# Designing a minibinder against a Boudabousia sensory transduction regulator

The target is a sensory transduction regulator from Boudabousia, possibly a single domain of it.

Target sequence: MTDQNNSLNTDSLVTPVTIERVAALFEAAGLNYQLDGGRISTGFGDVPMSIALDGGNTFLVFRAFWEANLDEHGKAVANAQIAERHAATFFPTFFTTEDETGTQVLADVNIFLGMPAEDGTPAGMTDQQLETLMGLFQMLENEVMTLSEAVNSNLG

Starting minibinder: GYEEVIERLKALARRMAEKDPKFSAELMFKILEEVREFIEEKGGSLTREDLKEKFFQLFLKYGGRMTPSEIFFLFYMKRQFIRALEAQ

Co-folded model of the target and the binder:
Amino acid sequence: MTDQNNSLNTDSLVTPVTIERVAALFEAAGLNYQLDGGRISTGFGDVPMSIALDGGNTFLVFRAFWEANLDEHGKAVANAQIAERHAATFFPTFFTTEDETGTQVLADVNIFLGMPAEDGTPAGMTDQQLETLMGLFQMLENEVMTLSEAVNSNLG
Amino acid sequence: GYEEVIERLKALARRMAEKDPKFSAELMFKILEEVREFIEEKGGSLTREDLKEKFFQLFLKYGGRMTPSEIFFLFYMKRQFIRALEAQ
């Protein structure tokens, strides 16, 4: 690897995928977001989202939140619909969590970056590869809305 | 009114904190005070869109350090205040 190659084509440069680089994509796109505690809080459409590195910097994780507030019947419907979606789609991973207000739904997209360096530095992507990830927000929002519509139409 | 909603949400936050050591009732109390102040500032001109935007800003402000349970509780708060607004 030489300085000559780096000066000729920086678009092909592979640099570590840090949460700060991801936040820069939001800034450049003019999207509302906040980076704090190593996590980006944001929203796309009506779906709140967070983004963080996880698995010891092995994965970039996009997480969407659906405030479903389901009772036991609604939970059973949602589990059936989640199973159908998991069998039929490439992503996301839907799962449920419980609180005092009901059953809620989370949706994760886990992007494998590659094995981190021995010092924990995450594996890299080019700027173009990382920018291509902008499509995941819209796709994740669409999948959450599709699930919520399927669940709601089967509750009635 | 809104004070009854706030007291009910505080009681619920305490119960959730009793069951989950990662759930901060005190963070929820802090957020509820910010919401009370916001509602007082808006007074009779408070709208659904004002509440939706305020809670989105609270999610941006605090969400990076919240557990999923705390994030969902924040959204539950939003729904309770909107319900209270629309019941008037």
């Amino acid at each position: 690897m030489t300085d000559q190659n780096n000066s000729l084509n920086t678009d092909s440069l592979v640099t570590p995928v840090t949460i700060e680089r991801v936040a820069a994509l939001f800034e450049a796109a003019g999207l509302n977001y906040q980076l704090d505690g190593g996590r980006i809080s944001t929203g796309f459409g009506d779906v709140p989202m967070s983004i963080a590195l996880d698995g010891g910097n092995t994965f970039l994780v996009f997480r969407a939140f659906w405030e479903a507030n389901l009772d036991e019947h609604g939970k059973a419907v949602a589990n059936a619909q989640i199973a159908e979606r998991h069998a039929a789609t490439f992503f996301p991973t839907f799962f449920t969590t419980e609180d005092e207000t009901g059953t809620q739904v989370l949706a994760d997209v886990n992007i494998f970056l590659g094995m981190p360096a021995e010092d924990g530095t995450p594996a890299g992507m080019t700027d173009q590869q990382l920018e291509t990830l902008m499509g995941l927000f819209q796709m994740l929002e669409n999948e959450v809305m599709t699930l919520s519509e399927a669940v709601n139409s089967n509750l009635g | 009114g809104y004070e009854e909603v706030i007291e009910r949400l505080k009681a619920l936050a305490r119960r959730m904190a009793e069951k989950d050591p990662k759930f901060s009732a005190e963070l929820m109390f802090k957020i509820l005070e910010e919401v009370r102040e916001f509602i007082e500032e808006k007074g009779g001109s408070l709208t659904r869109e004002d509440l939706k935007e305020k809670f989105f800003q609270l999610f941006l402000k605090y969400g990076g350090r919240m557990t999923p349970s705390e994030i969902f509780f924040l959204f539950y708060m939003k729904r309770q205040f909107i319900r209270a607004l629309e019941a008037q």

The structures and binding effects described here all come from computation, and none has been measured.

## Helix 1 and the turn after helix 3

The first variant, E18A, leaves predicted affinity essentially unchanged. Neither glutamate nor alanine at this spot on the binder's helix 1 keeps a contact with the target. The starting design remains the incumbent, the best design so far and the parent of the next variant.

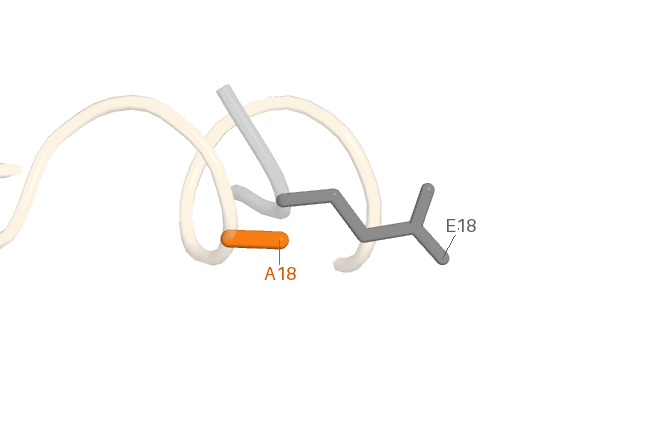
E18A, with no target residue near enough to draw; close-ups show old side chains in gray, new ones in orange and target residues in blue. Only one of the repeated predictions is pictured each time, with dashes for its possible hydrogen bonds; the discussion ignores those that don't recur across predictions.

With G63Y+I71V+R79D, predicted affinity falls sharply, and the model finds no reliable way to seat the binder. In the incumbent, Gly63 ends helix 3 with a backbone hydrogen bond to the target's Arg39. On helix 4, Ile71 rests on the target's Phe65, while Arg79 forms a salt bridge with its Glu67 and a hydrogen bond with its Asn69. Crowding, looser packing and charge repulsion are all plausible causes, and the variant is dropped.

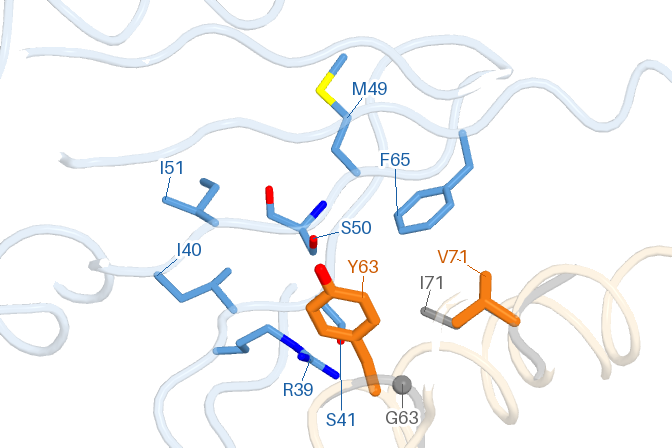
G63Y and I71V, overlaid on the incumbent's pose near the target's Arg39, Ser41 and Phe65.

F29D+G63S+G64F raises predicted affinity and becomes the incumbent. Ser63 keeps the backbone bond to the target's Arg39 and adds a hydrogen bond to its Ser41. In the binder's loop, Phe64 lies against the target's Asp36, replacing glycine's backbone bonds to Arg39 and Ser41, and the neighboring Arg65 loses its salt bridge to Asp36. Position 29, on helix 2, has no lasting target contact either way. The serine's extra bond is an appealing explanation, but this variant cannot divide the credit.

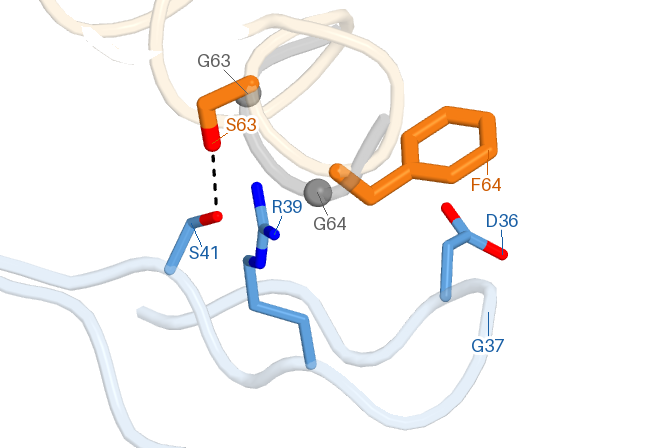
G63S and G64F beside the target's Asp36, Gly37, Arg39 and Ser41.

## Helices 3 and 4 against the target's strands

Predicted affinity rises with P68L, which is carried forward. Pro68, early in the binder's helix 4, only grazes the target's Arg63 and Leu106, whereas leucine settles against Phe65 and Leu106. The longer nonpolar side chain probably covers this hydrophobic patch better. Elsewhere, the binder's Lys52 gains a salt bridge to the target's Asp46, and its Met66 loses a backbone bond to Arg39.

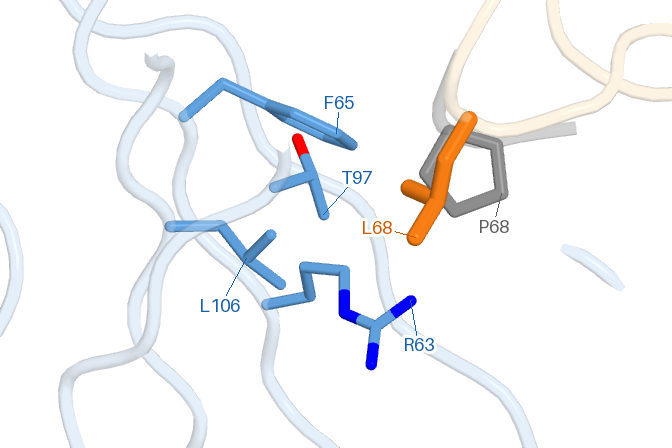
P68L among the target's Arg63, Phe65, Thr97 and Leu106.

One helical turn along, F72L brings a steep fall in predicted affinity. The binder's Phe72 spans the target's Phe65, Gln104 and Leu106, but leucine retains only Gln104. Being hydrophobic is apparently not enough here: the site seems to need the reach and flat face of a ring. Phe72 stays.

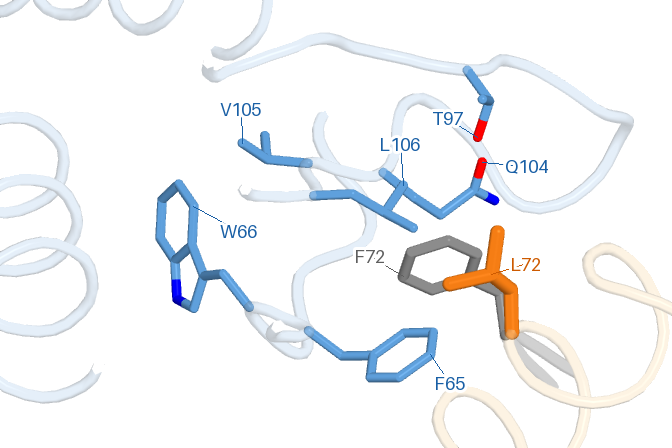
F72L with the target's Phe65, Gln104 and Leu106 nearby.

S63Q also lowers predicted affinity sharply. Like serine, glutamine hydrogen-bonds to the target's Ser41, and it also reaches Ser50 and Phe65, so the contacts alone do not explain the loss. A long polar side chain may be costly to bury where helix 3 comes so close to the target. The incumbent keeps its serine.

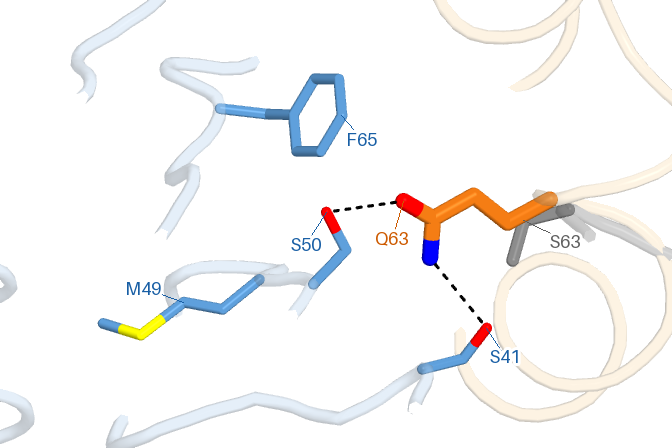
S63Q next to the target's Ser41, Met49, Ser50 and Phe65.

For K19L+F72V+F73W, predicted affinity falls a long way, with no trustworthy bound structure. The variant removes the salt bridge from Lys19, on helix 1, to the target's Glu100, shrinks Phe72, and enlarges Phe73, which had rested on the target's Thr101. Given the leucine result, Val72 is a likely contributor, though the other mutations may share the blame. None is kept.

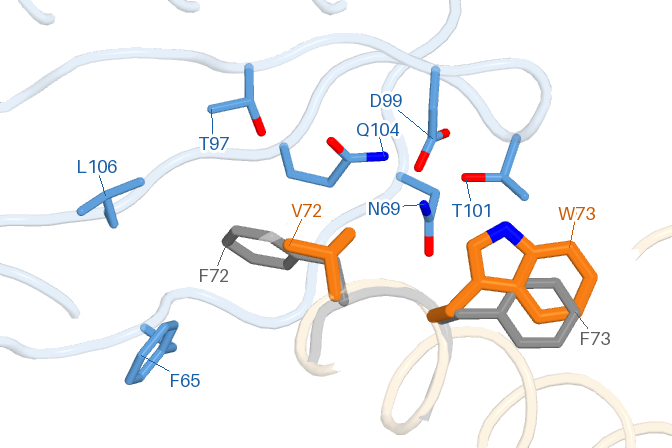
F72V and F73W, placed on the incumbent's pose near the target's Phe65, Thr101, Gln104 and Leu106.

L60F+F75I+K78R likewise causes a large fall in predicted affinity, leaves the binding mode uncertain and is discarded. In the incumbent, Leu60 on helix 3 lies over the target's Ser41 and Thr42. On helix 4, Phe75 covers the target's Pro48, Phe65 and Glu67, and Lys78 pairs with that glutamate. Arginine preserves the charge, so the reshaped hydrophobic residues are the more natural suspects, but neither is tested alone.

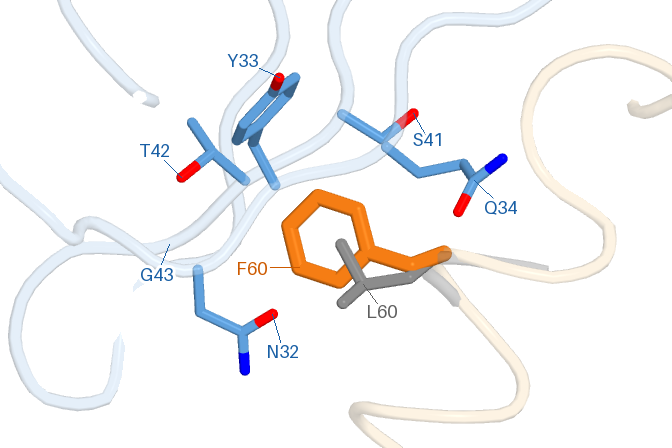
L60F, superimposed on the incumbent's pose by the target's Tyr33, Gln34, Ser41 and Thr42.

## The loop and the charged contacts

F64G, a return to the starting residue, raises predicted affinity and gives a new incumbent. Phenylalanine's contact with the target's Asp36 gives way to a backbone hydrogen bond with Arg39. The binder's Arg65 also recovers its salt bridge to Asp36 and nestles against Gly37. Glycine, small and flexible, probably lets the loop fit closely to this strand. The earlier triple mutation therefore seems to have gained despite Phe64.

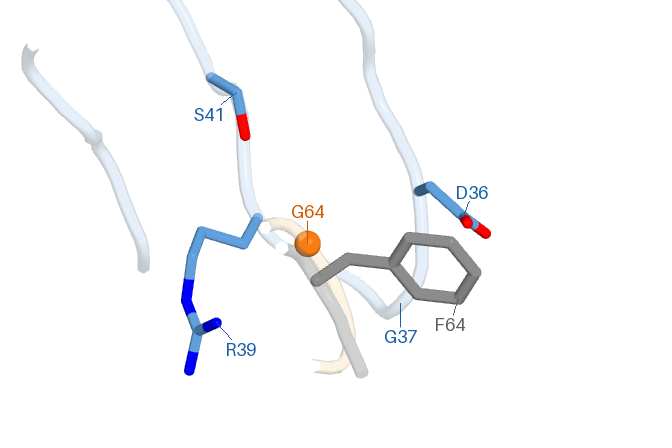
F64G alongside the target's Asp36, Gly37, Arg39 and Ser41.

Predicted affinity holds steady with M16F. Methionine on the binder's helix 1 touches the target's Asp99, and phenylalanine extends to Glu100 as well. Extra nonpolar surface probably earns little against acidic residues, and Met16 remains.

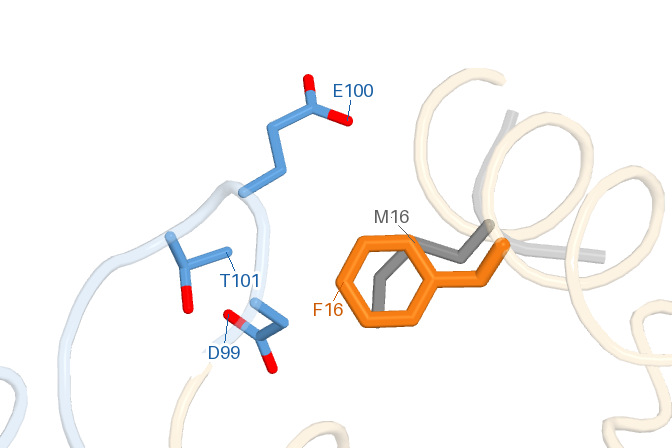
M16F facing the target's Asp99, Glu100 and Thr101.

Under G64L+M66L+R79K, predicted affinity falls heavily and no convincing complex emerges. The incumbent's Gly64 and Met66 both make backbone bonds to the target's Arg39, while Arg79 by now only brushes the target's Ala68 and Asn69. Leu64 may distort the loop, consistent with glycine outdoing phenylalanine there, but its effect is not isolated. The incumbent stands.

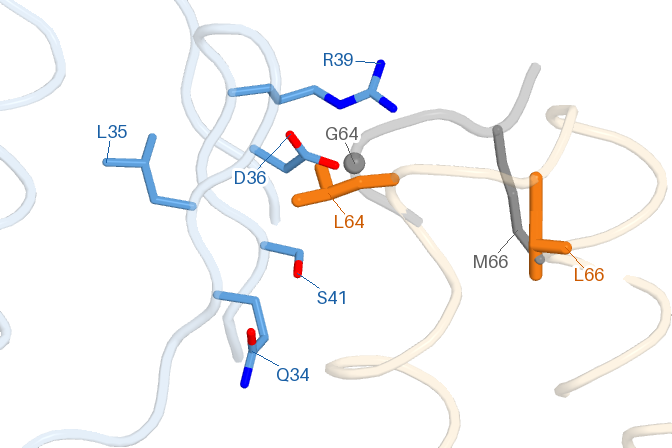
G64L and M66L near the target's Gln34, Asp36, Arg39 and Ser41.

K78E sends predicted affinity far down, again without a dependable placement for the binder. The mutation breaks the salt bridge between helix 4 and the target's Glu67 and would set negative charges side by side. Lost attraction and new repulsion probably both matter, and lysine is retained.

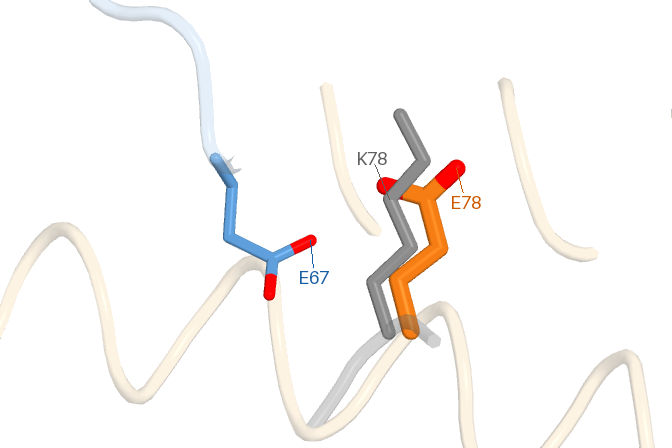
K78E opposite the target's Glu67.

## The aromatic cluster and the end of helix 3

The variant R15K+F59K+F75L shows a large fall in predicted affinity and is set aside, its bound position unresolved. The binder's Arg15, on helix 1, has only a glancing contact with the target's Glu100. Phe59, on helix 3, covers the target's Ser41, Pro48, Met49 and Phe65, sharing Pro48 and Phe65 with the binder's Phe75. Removing both rings and introducing a charge probably undermines this nonpolar core, although the individual costs are unknown.

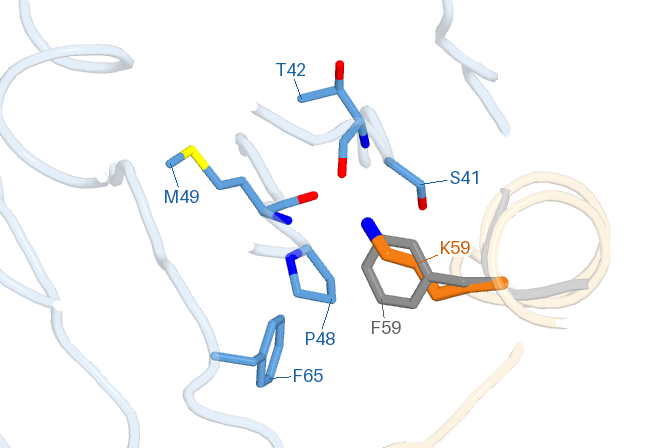
F59K, laid over the incumbent's pose among the target's Ser41, Pro48, Met49 and Phe65.

F72Y makes little difference to predicted affinity. Tyrosine keeps the contacts with the target's Phe65 and Gln104, loses Leu106, and hydrogen-bonds to the backbone of Trp66 and Val105. The new bonds may just offset the lost packing and the cost of taking a hydroxyl out of water. Together with F72L, this suggests that the ring is what counts. The incumbent is unchanged.

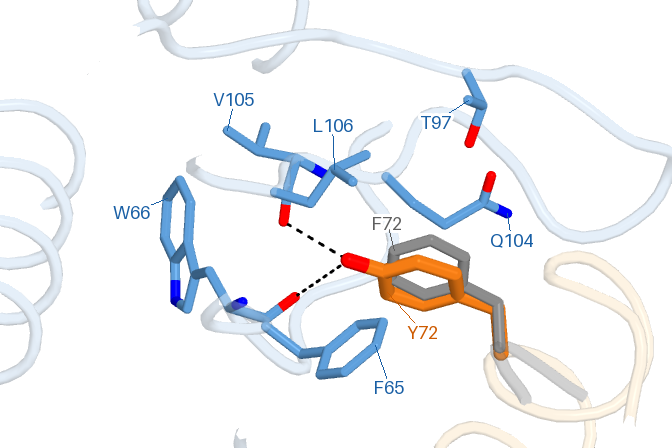
F72Y surrounded by the target's Phe65, Trp66, Gln104, Val105 and Leu106.

With F59Y, predicted affinity is also about level. The ring still lies on the target's Ser41, Pro48 and Phe65, while packing against Met49 is exchanged for a hydrogen bond to its backbone. The trade appears even, and Phe59 stays.

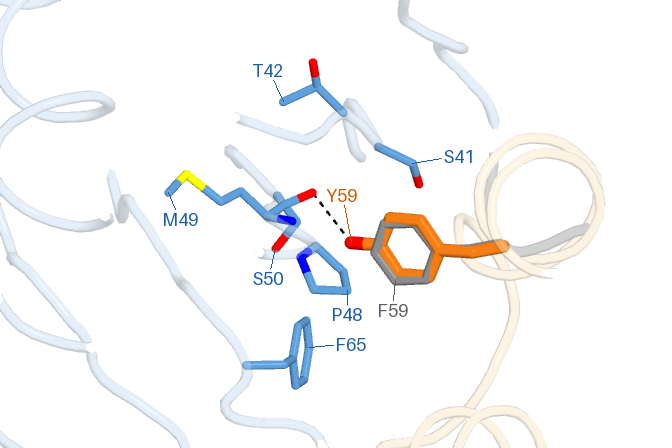
F59Y against the target's Ser41, Pro48, Met49 and Phe65.

S63D makes predicted affinity fall steeply, and the binder cannot be placed with any certainty. The incumbent's Ser63 has a backbone bond to the target's Arg39 and a hydrogen bond to its Ser41. Aspartate might seem to suit a nearby arginine, but it would probably bury a charge in a tight space. As with glutamine, a larger residue fares worse than serine, and the mutation is dropped.

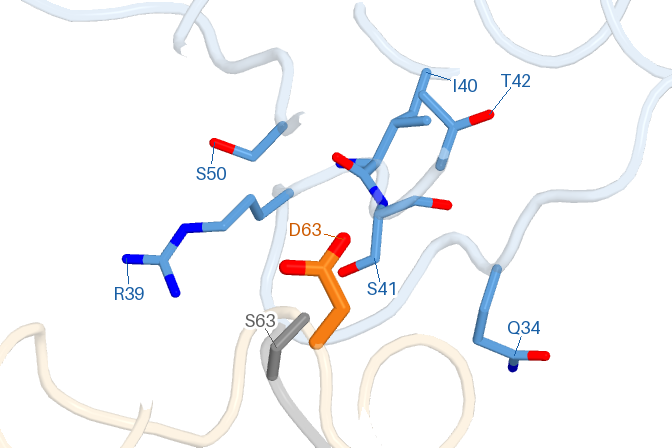
S63D, set on the incumbent's pose near the target's Arg39, Ser41 and Ser50.

## The whole interface

The best design overall is the incumbent established by F64G, which differs from the start by F29D+G63S+P68L. Its predicted affinity is far higher than the starting design's, and its interface is modelled with confidence.

Final sequence: GYEEVIERLKALARRMAEKDPKFSAELMDKILEEVREFIEEKGGSLTREDLKEKFFQLFLKYSGRMTLSEIFFLFYMKRQFIRALEAQ

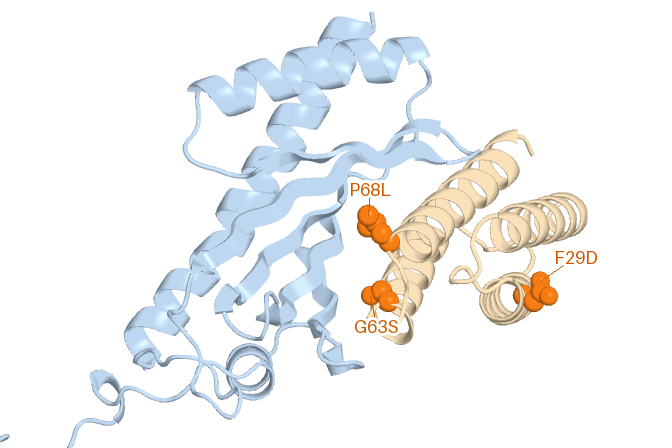
The final complex, with the target in pale blue, the binder in pale orange and side chains that differ from the start as orange spheres.

The predictions favor a binder that covers the target's Pro48, Phe65 and Leu106 with nonpolar side chains. Binder position 68 does better with leucine than proline, and position 72 needs an aromatic ring, either phenylalanine or tyrosine. Both also serve at 59. Leu60, Ile71 and Phe75 complete this surface, though they were changed only alongside other residues.

Near the target's Arg39 and Ser41, the predictions favor small residues: serine at binder position 63, although its gain was never separated from F29D, and glycine at 64, which lets Arg65 reach the target's Asp36. Around the edge, the binder's Lys78 meets the target's Glu67 and its Lys19 meets Glu100, with direct evidence of importance only at 78. The changes to avoid are an aliphatic residue at 72, a long or charged one at 63, bulk at 64 and a negative charge at 78.